# Substitutions in a nanobody against bacterial acylphosphatase

The target is a bacterial acylphosphatase.

Target sequence: MRSVKLKIYGKVQGVYFRVHTQENARQLSLNGYVKNCPDGTVEALAEGDDKNVEAFIEWCRKGPIEASVLRVDIHESTVKNYSGFAILRD

Starting nanobody, with residues numbered sequentially along the chain: QVQLQESGGGLVQAGGSLRLSCAASGNTFSDYVPGWYRQAPGKEREFVAGIDDVGTAYADSVKGRFTISRDNAKNTVYLQMNSLKPEDTAVYYCAANEIGYVTDYWGQGTQVTVSS

All structures and binding outcomes here are computed predictions, and none has been measured.

## 1. Position 33

Would changing V to P at position 33 hurt the binder's grip on the target?

Prediction: Yes, it would weaken binding greatly. In CDR1, the binder's V33 rests against target Y16 and V19, whereas the proline variant cannot be placed reliably on the target. Proline restricts the backbone and lacks an amide hydrogen, which may distort this stretch. V33 stays.

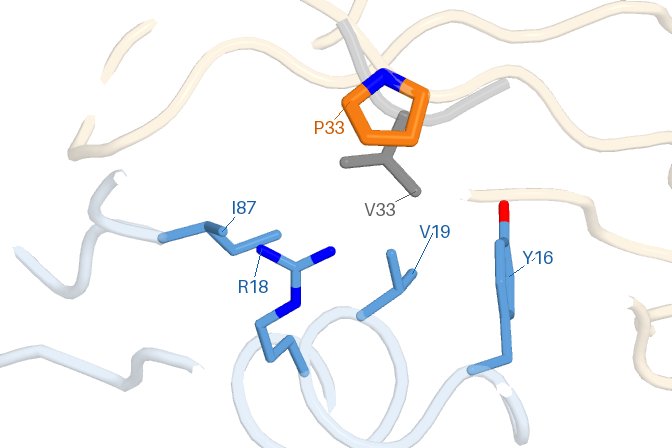
V to P at position 33, overlaid on the earlier pose, with the old side chain gray, the new one orange and target Y16, R18, V19 and I87 blue. Throughout, dashed lines are the polar contacts of just the one model drawn; the description keeps to bonds found in a majority of the models.

## 2. Position 52

Could D to N at position 52 boost affinity for the target?

Prediction: No, it likely reduces binding sharply. The binder's D52, in CDR2, forms a salt bridge with target R18, and with asparagine no dependable complex emerges. The two side chains are similar in shape, so the lost charge is the probable cause. D52 is retained.

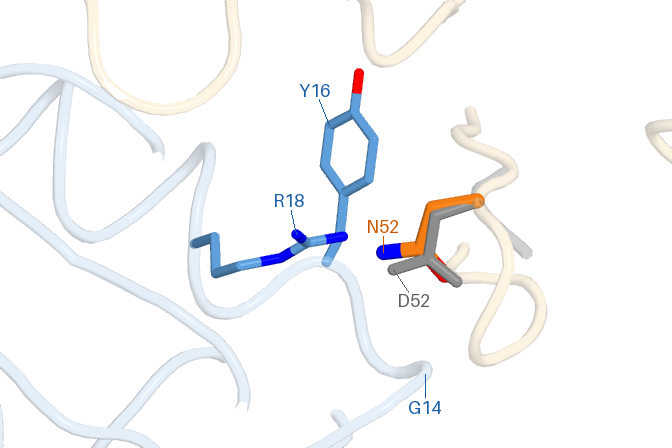
D to N at position 52, overlaid on the earlier pose beside target G14, Y16 and R18.

## 3. Position 51

Does I to D at position 51 favour binding or disfavour it?

Prediction: Neither, it seems. Either residue only grazes target Y16. The binder's neighbouring D52 gains contact with target G14 and Y16, including a hydrogen bond to the Y16 backbone, but this brings no clear advantage, and I51 remains.

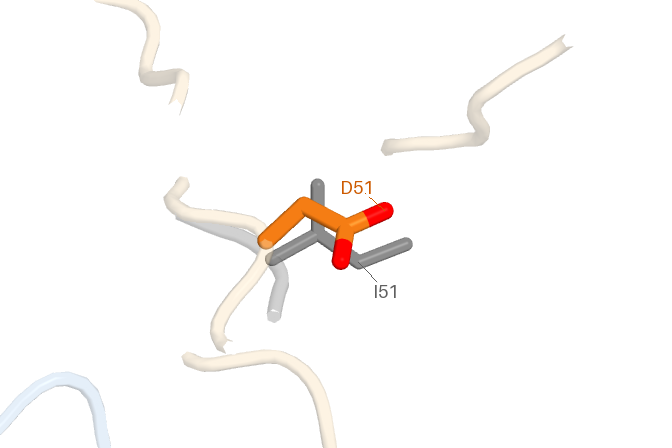
I to D at position 51, with no target residue near enough to draw.

## 4. Position 103

Is binding diminished in the variant with T to L at position 103?

Prediction: Yes, diminished. Both side chains at this CDR3 position merely brush target R26. Elsewhere, the binder's G35 loses its backbone hydrogen bond to target Y16, which suggests an indirect effect that the local contacts do not explain. T103 is kept.

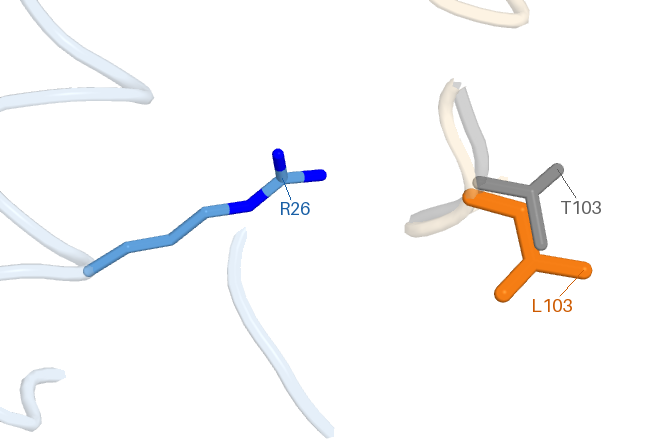
T to L at position 103, beside target R26.

## 5. Position 50

With G to N at position 50, does the binder become less sticky toward the target?

Prediction: Yes, far less sticky. The binder's G50 lies at the edge of contact with target Y16, and the asparagine variant finds no convincing placement. There may be little room for a side chain here, so glycine stays.

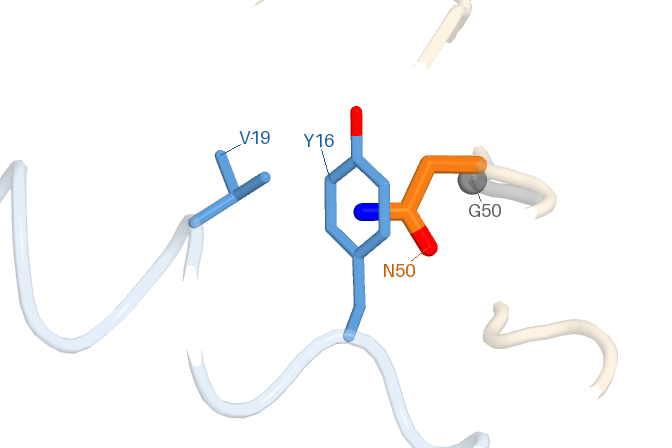
G to N at position 50, overlaid on the earlier pose near target Y16 and V19.

## 6. Position 99

How does the variant with I to M at position 99 compare with the best design so far?

Prediction: It probably underperforms by a wide margin. In CDR3, the binder's I99 lies against target L88 and R89; with methionine, the docking becomes uncertain. A flexible chain may support this contact less well than branched isoleucine. The substitution is dropped.

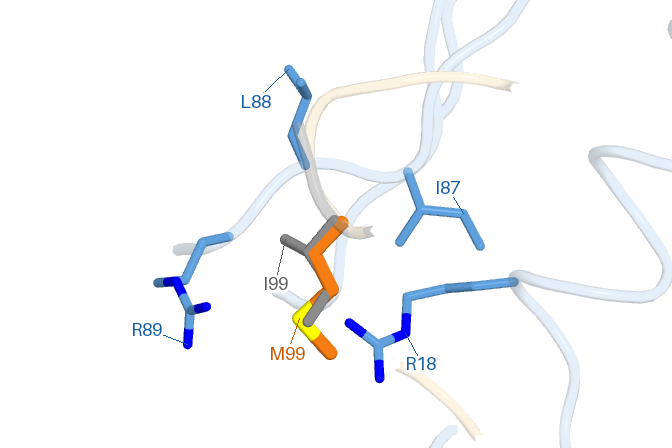
I to M at position 99, overlaid on the earlier pose with target R18, I87, L88 and R89.

## 7. Positions 54 and 97

Would V to F at position 54, together with N to L at position 97, loosen the binder's grip?

Prediction: Yes, it would weaken binding severely. The binder's V54 sits against target Q13 and G14, while its N97 touches target V19 and hydrogen-bonds to Q22. The variant has no trustworthy bound structure. Added bulk at 54, lost polarity at 97 or both could be responsible, and neither substitution is kept.

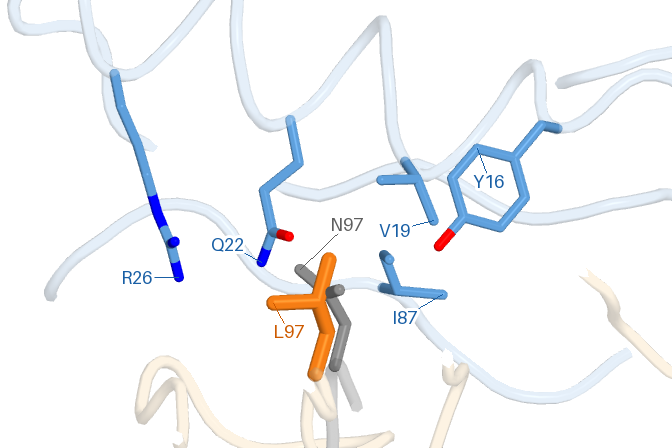
N to L at position 97, among target Y16, V19, Q22, R26 and I87.

## 8. Position 97

Could N to D at position 97 strengthen binding?

Prediction: No, it likely reduces binding drastically. Asparagine's contacts with target V19 and Q22 give way to an unresolved binding mode. Aspartate is similar in size, but its side chain cannot donate a hydrogen bond, and burying its charge beside target V19 may be costly. N97 stays.

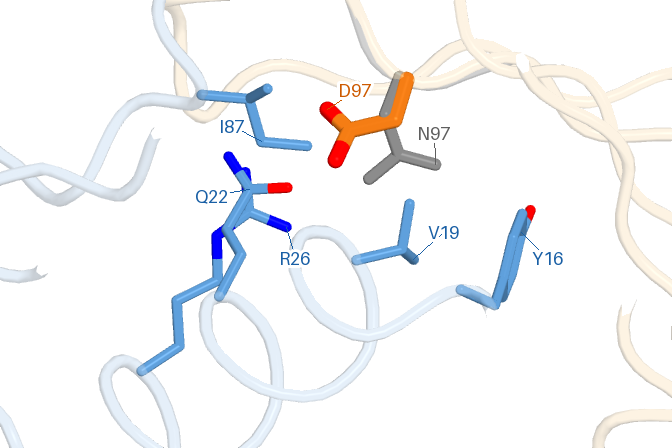
N to D at position 97, overlaid on the earlier pose near target V19, Q22 and I87.

## 9. Position 51

Does I to W at position 51 work for binding or against it?

Prediction: Strongly against it. The binder's I51 hardly reaches target Y16, yet the tryptophan variant cannot be docked with any certainty. Since aspartate is tolerated here, size is the likelier problem: the large ring may displace CDR2. I51 is retained.

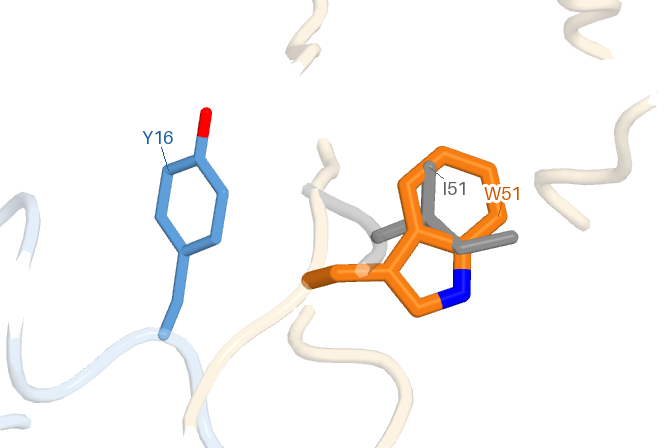
I to W at position 51, overlaid on the earlier pose beside target Y16.

## 10. Position 52

Is binding diminished by D to Q at position 52?

Prediction: Yes, greatly diminished. Aspartate pairs with target R18, while glutamine yields no reliable complex. Both neutral amides now fare badly here, strengthening the inference that the negative charge matters. D52 stays.

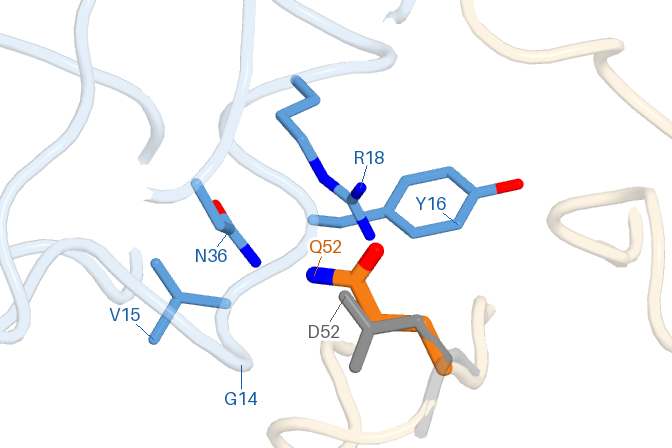
D to Q at position 52, overlaid on the earlier pose with target G14, V15, Y16, R18 and N36.

## 11. Positions 35 and 99

With G to T at position 35 and I to L at position 99, does the binder become less sticky?

Prediction: Yes, much less sticky. Beforehand, the binder's G35 makes a backbone hydrogen bond to target Y16, and its I99 meets target L88 and R89. Afterwards, its position on the target is unclear. Threonine may crowd target Y16, or leucine may fit poorly; the effects cannot be separated. Both are discarded.

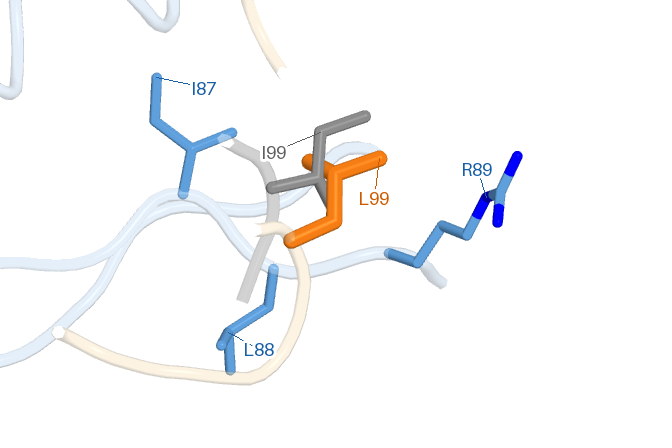
I to L at position 99, beside target I87, L88 and R89.

## 12. Position 98

How does E to R at position 98 fare against the best design so far?

Prediction: It probably outperforms that design. Both residues only skim target I87, so the contacts do not explain the gain. Reversing the charge might alter longer-range electrostatics or the preferred shape of CDR3. R98 is carried forward.

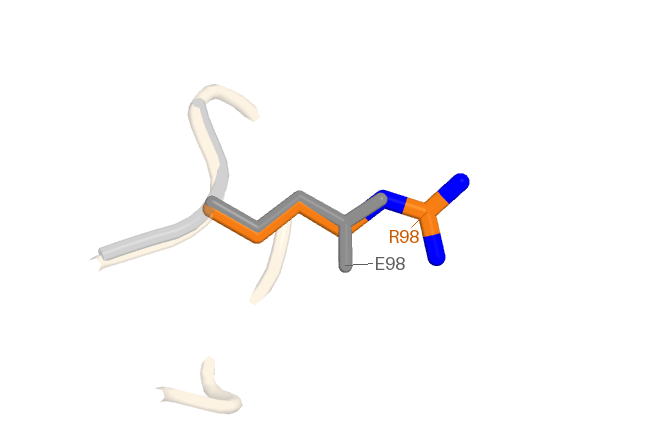
E to R at position 98, with no target residue close enough to show.

## 13. Position 104

Would D to T at position 104 hurt the binder's hold on the target?

Prediction: No, it would improve it. A salt bridge from CDR3 to target R26 becomes a hydrogen bond, and the binder's framework Y37 now also presses against target E23. Threonine may keep a useful polar contact while shedding water more easily than aspartate. T104 joins R98 in the best design so far.

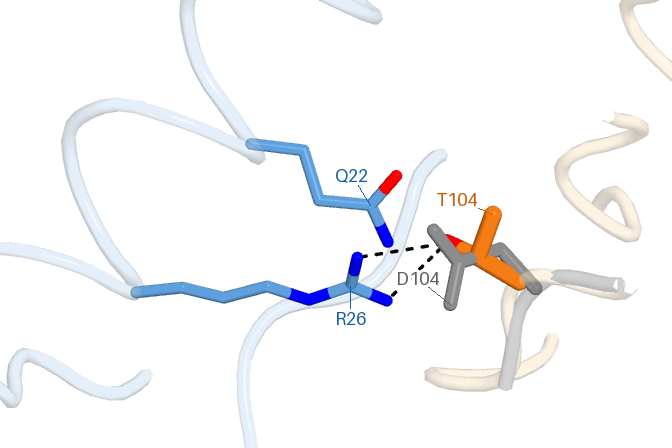
D to T at position 104, with target Q22 and R26.

## 14. Position 99

Could I to E at position 99 raise the binder's affinity?

Prediction: No, it likely lowers it steeply. In the best design so far, I99 leans on target R89. Glutamate keeps that contact and adds salt bridges to target R18 and R89, so the contacts alone do not explain the loss. Perhaps the bridges fail to repay the cost of stripping water from the charges. I99 is kept.

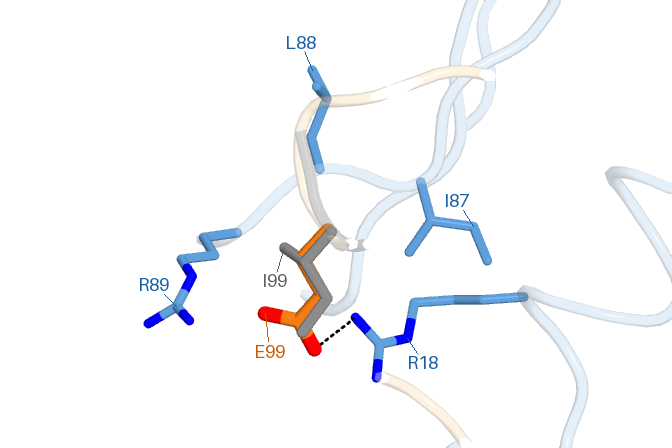
I to E at position 99, among target R18, I87, L88 and R89.

## 15. Position 97

Does N to S at position 97 favour binding or disfavour it?

Prediction: Apparently neither. Serine preserves the hydrogen bond to target Q22 but gives up the contact with target V19. A small, neutral, polar side chain seems sufficient. With no clear gain, N97 remains.

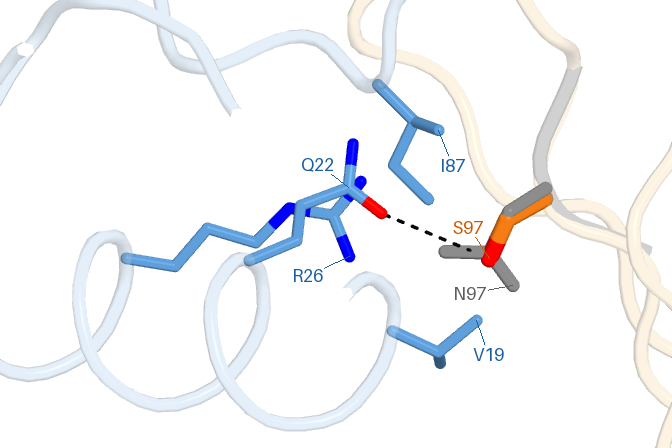
N to S at position 97, near target V19, Q22, R26 and I87.

## 16. Positions 99 and 101

Is binding diminished in the variant combining I to Y at position 99 with Y to G at position 101?

Prediction: No, it is enhanced. The binder's Y99 covers target I87 as well as R89, while position 101 stays in only light contact with target Q22 and the strand around A86. The binder's N97 trades target V19 and Q22 for I87, and its D31 loses a salt bridge to target R89.

The ring at 99 may offer a broader packing surface, and glycine may let the loop adjust, but neither can be credited alone. Both are carried forward.

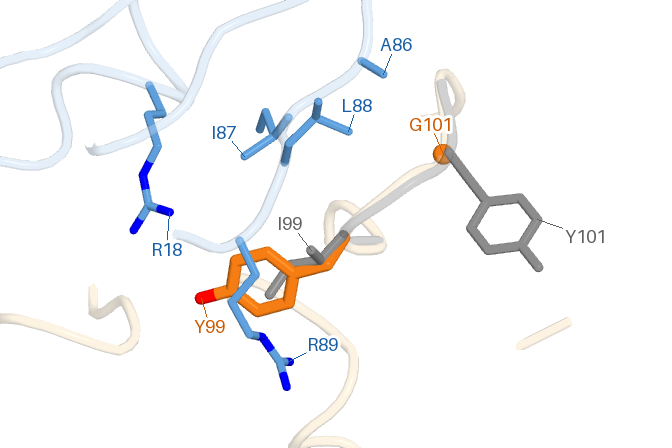
I to Y at position 99 and Y to G at position 101, with target R18, A86, I87, L88 and R89.

## 17. Position 50

With G to D at position 50, does the binder stick less well to the target?

Prediction: Yes, far less well. Glycine just reaches target Y16, and aspartate, like asparagine, leaves the complex poorly defined. That a charged and a neutral residue behave alike points to limited space or a need for glycine's flexibility. G50 stays.

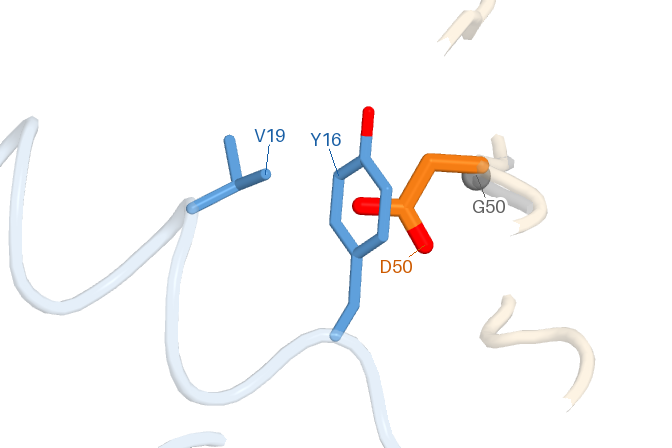
G to D at position 50, overlaid on the earlier pose near target Y16 and V19.

## 18. Position 102

How does V to S at position 102 compare with the best design so far?

Prediction: It probably matches it. Serine keeps the backbone hydrogen bond to target R26 and the contacts with target G84 and F85, though not A86. The binder's G101 gains a backbone hydrogen bond to target Q22, while its V54 and N97 lose contact with target Q13 and I87, respectively. These changes may roughly cancel, and V102 remains.

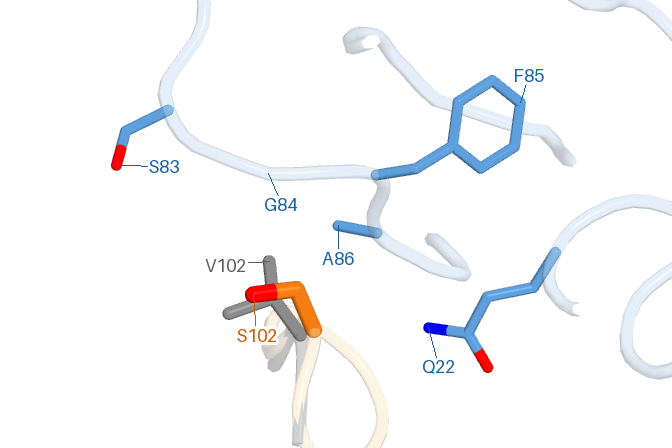
V to S at position 102, beside target Q22, S83, G84, F85 and A86.

## What does this target want from a binder?

The best design overall carries R98, Y99, G101 and T104, all in CDR3, and is predicted to bind far better than the starting nanobody.

Final sequence: QVQLQESGGGLVQAGGSLRLSCAASGNTFSDYVPGWYRQAPGKEREFVAGIDDVGTAYADSVKGRFTISRDNAKNTVYLQMNSLKPEDTAVYYCAANRYGGVTTYWGQGTQVTVSS

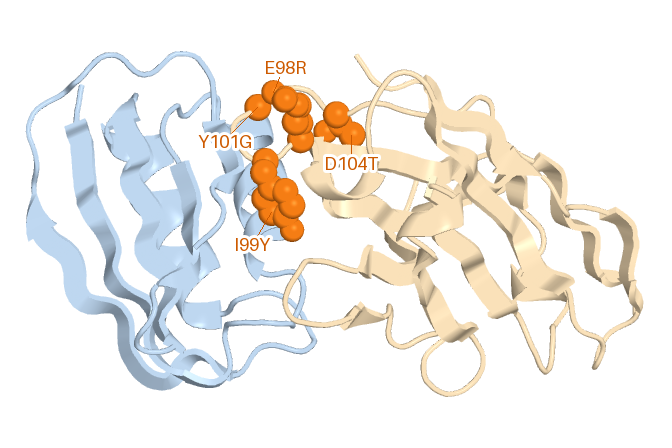
The final complex, with the target pale blue, the binder pale orange and the side chains that differ from the start as orange spheres.

The predictions favour a close, largely nonpolar fit around target Y16, V19 and H20, supplied by the binder's V33 and F47, with glycine nearby at 50. They favour aspartate at 52 facing target R18, which the binder's D53 also engages in the final model. Framework residues contribute too, though they are untested: the binder's Y37, D60 and K63 meet target E23, I65 and E66, respectively.

In the model, CDR3 runs along target residues G84 to R89, with the binder's G100 bonded backbone to backbone with target I87. Here the predictions favour tyrosine at 99 paired with glycine at 101, arginine at 98, and threonine over aspartate at 104, facing target R26. Asparagine or serine serves at 97, and valine or serine at 102.

They disfavour proline at 33, asparagine or aspartate at 50, tryptophan at 51, neutral amides at 52, aspartate at 97, methionine or glutamate at 99, and leucine at 103. Although the target presents several arginines, an acidic partner is not always favoured: the predictions prefer one at 52, but uncharged side chains at 99 and 104.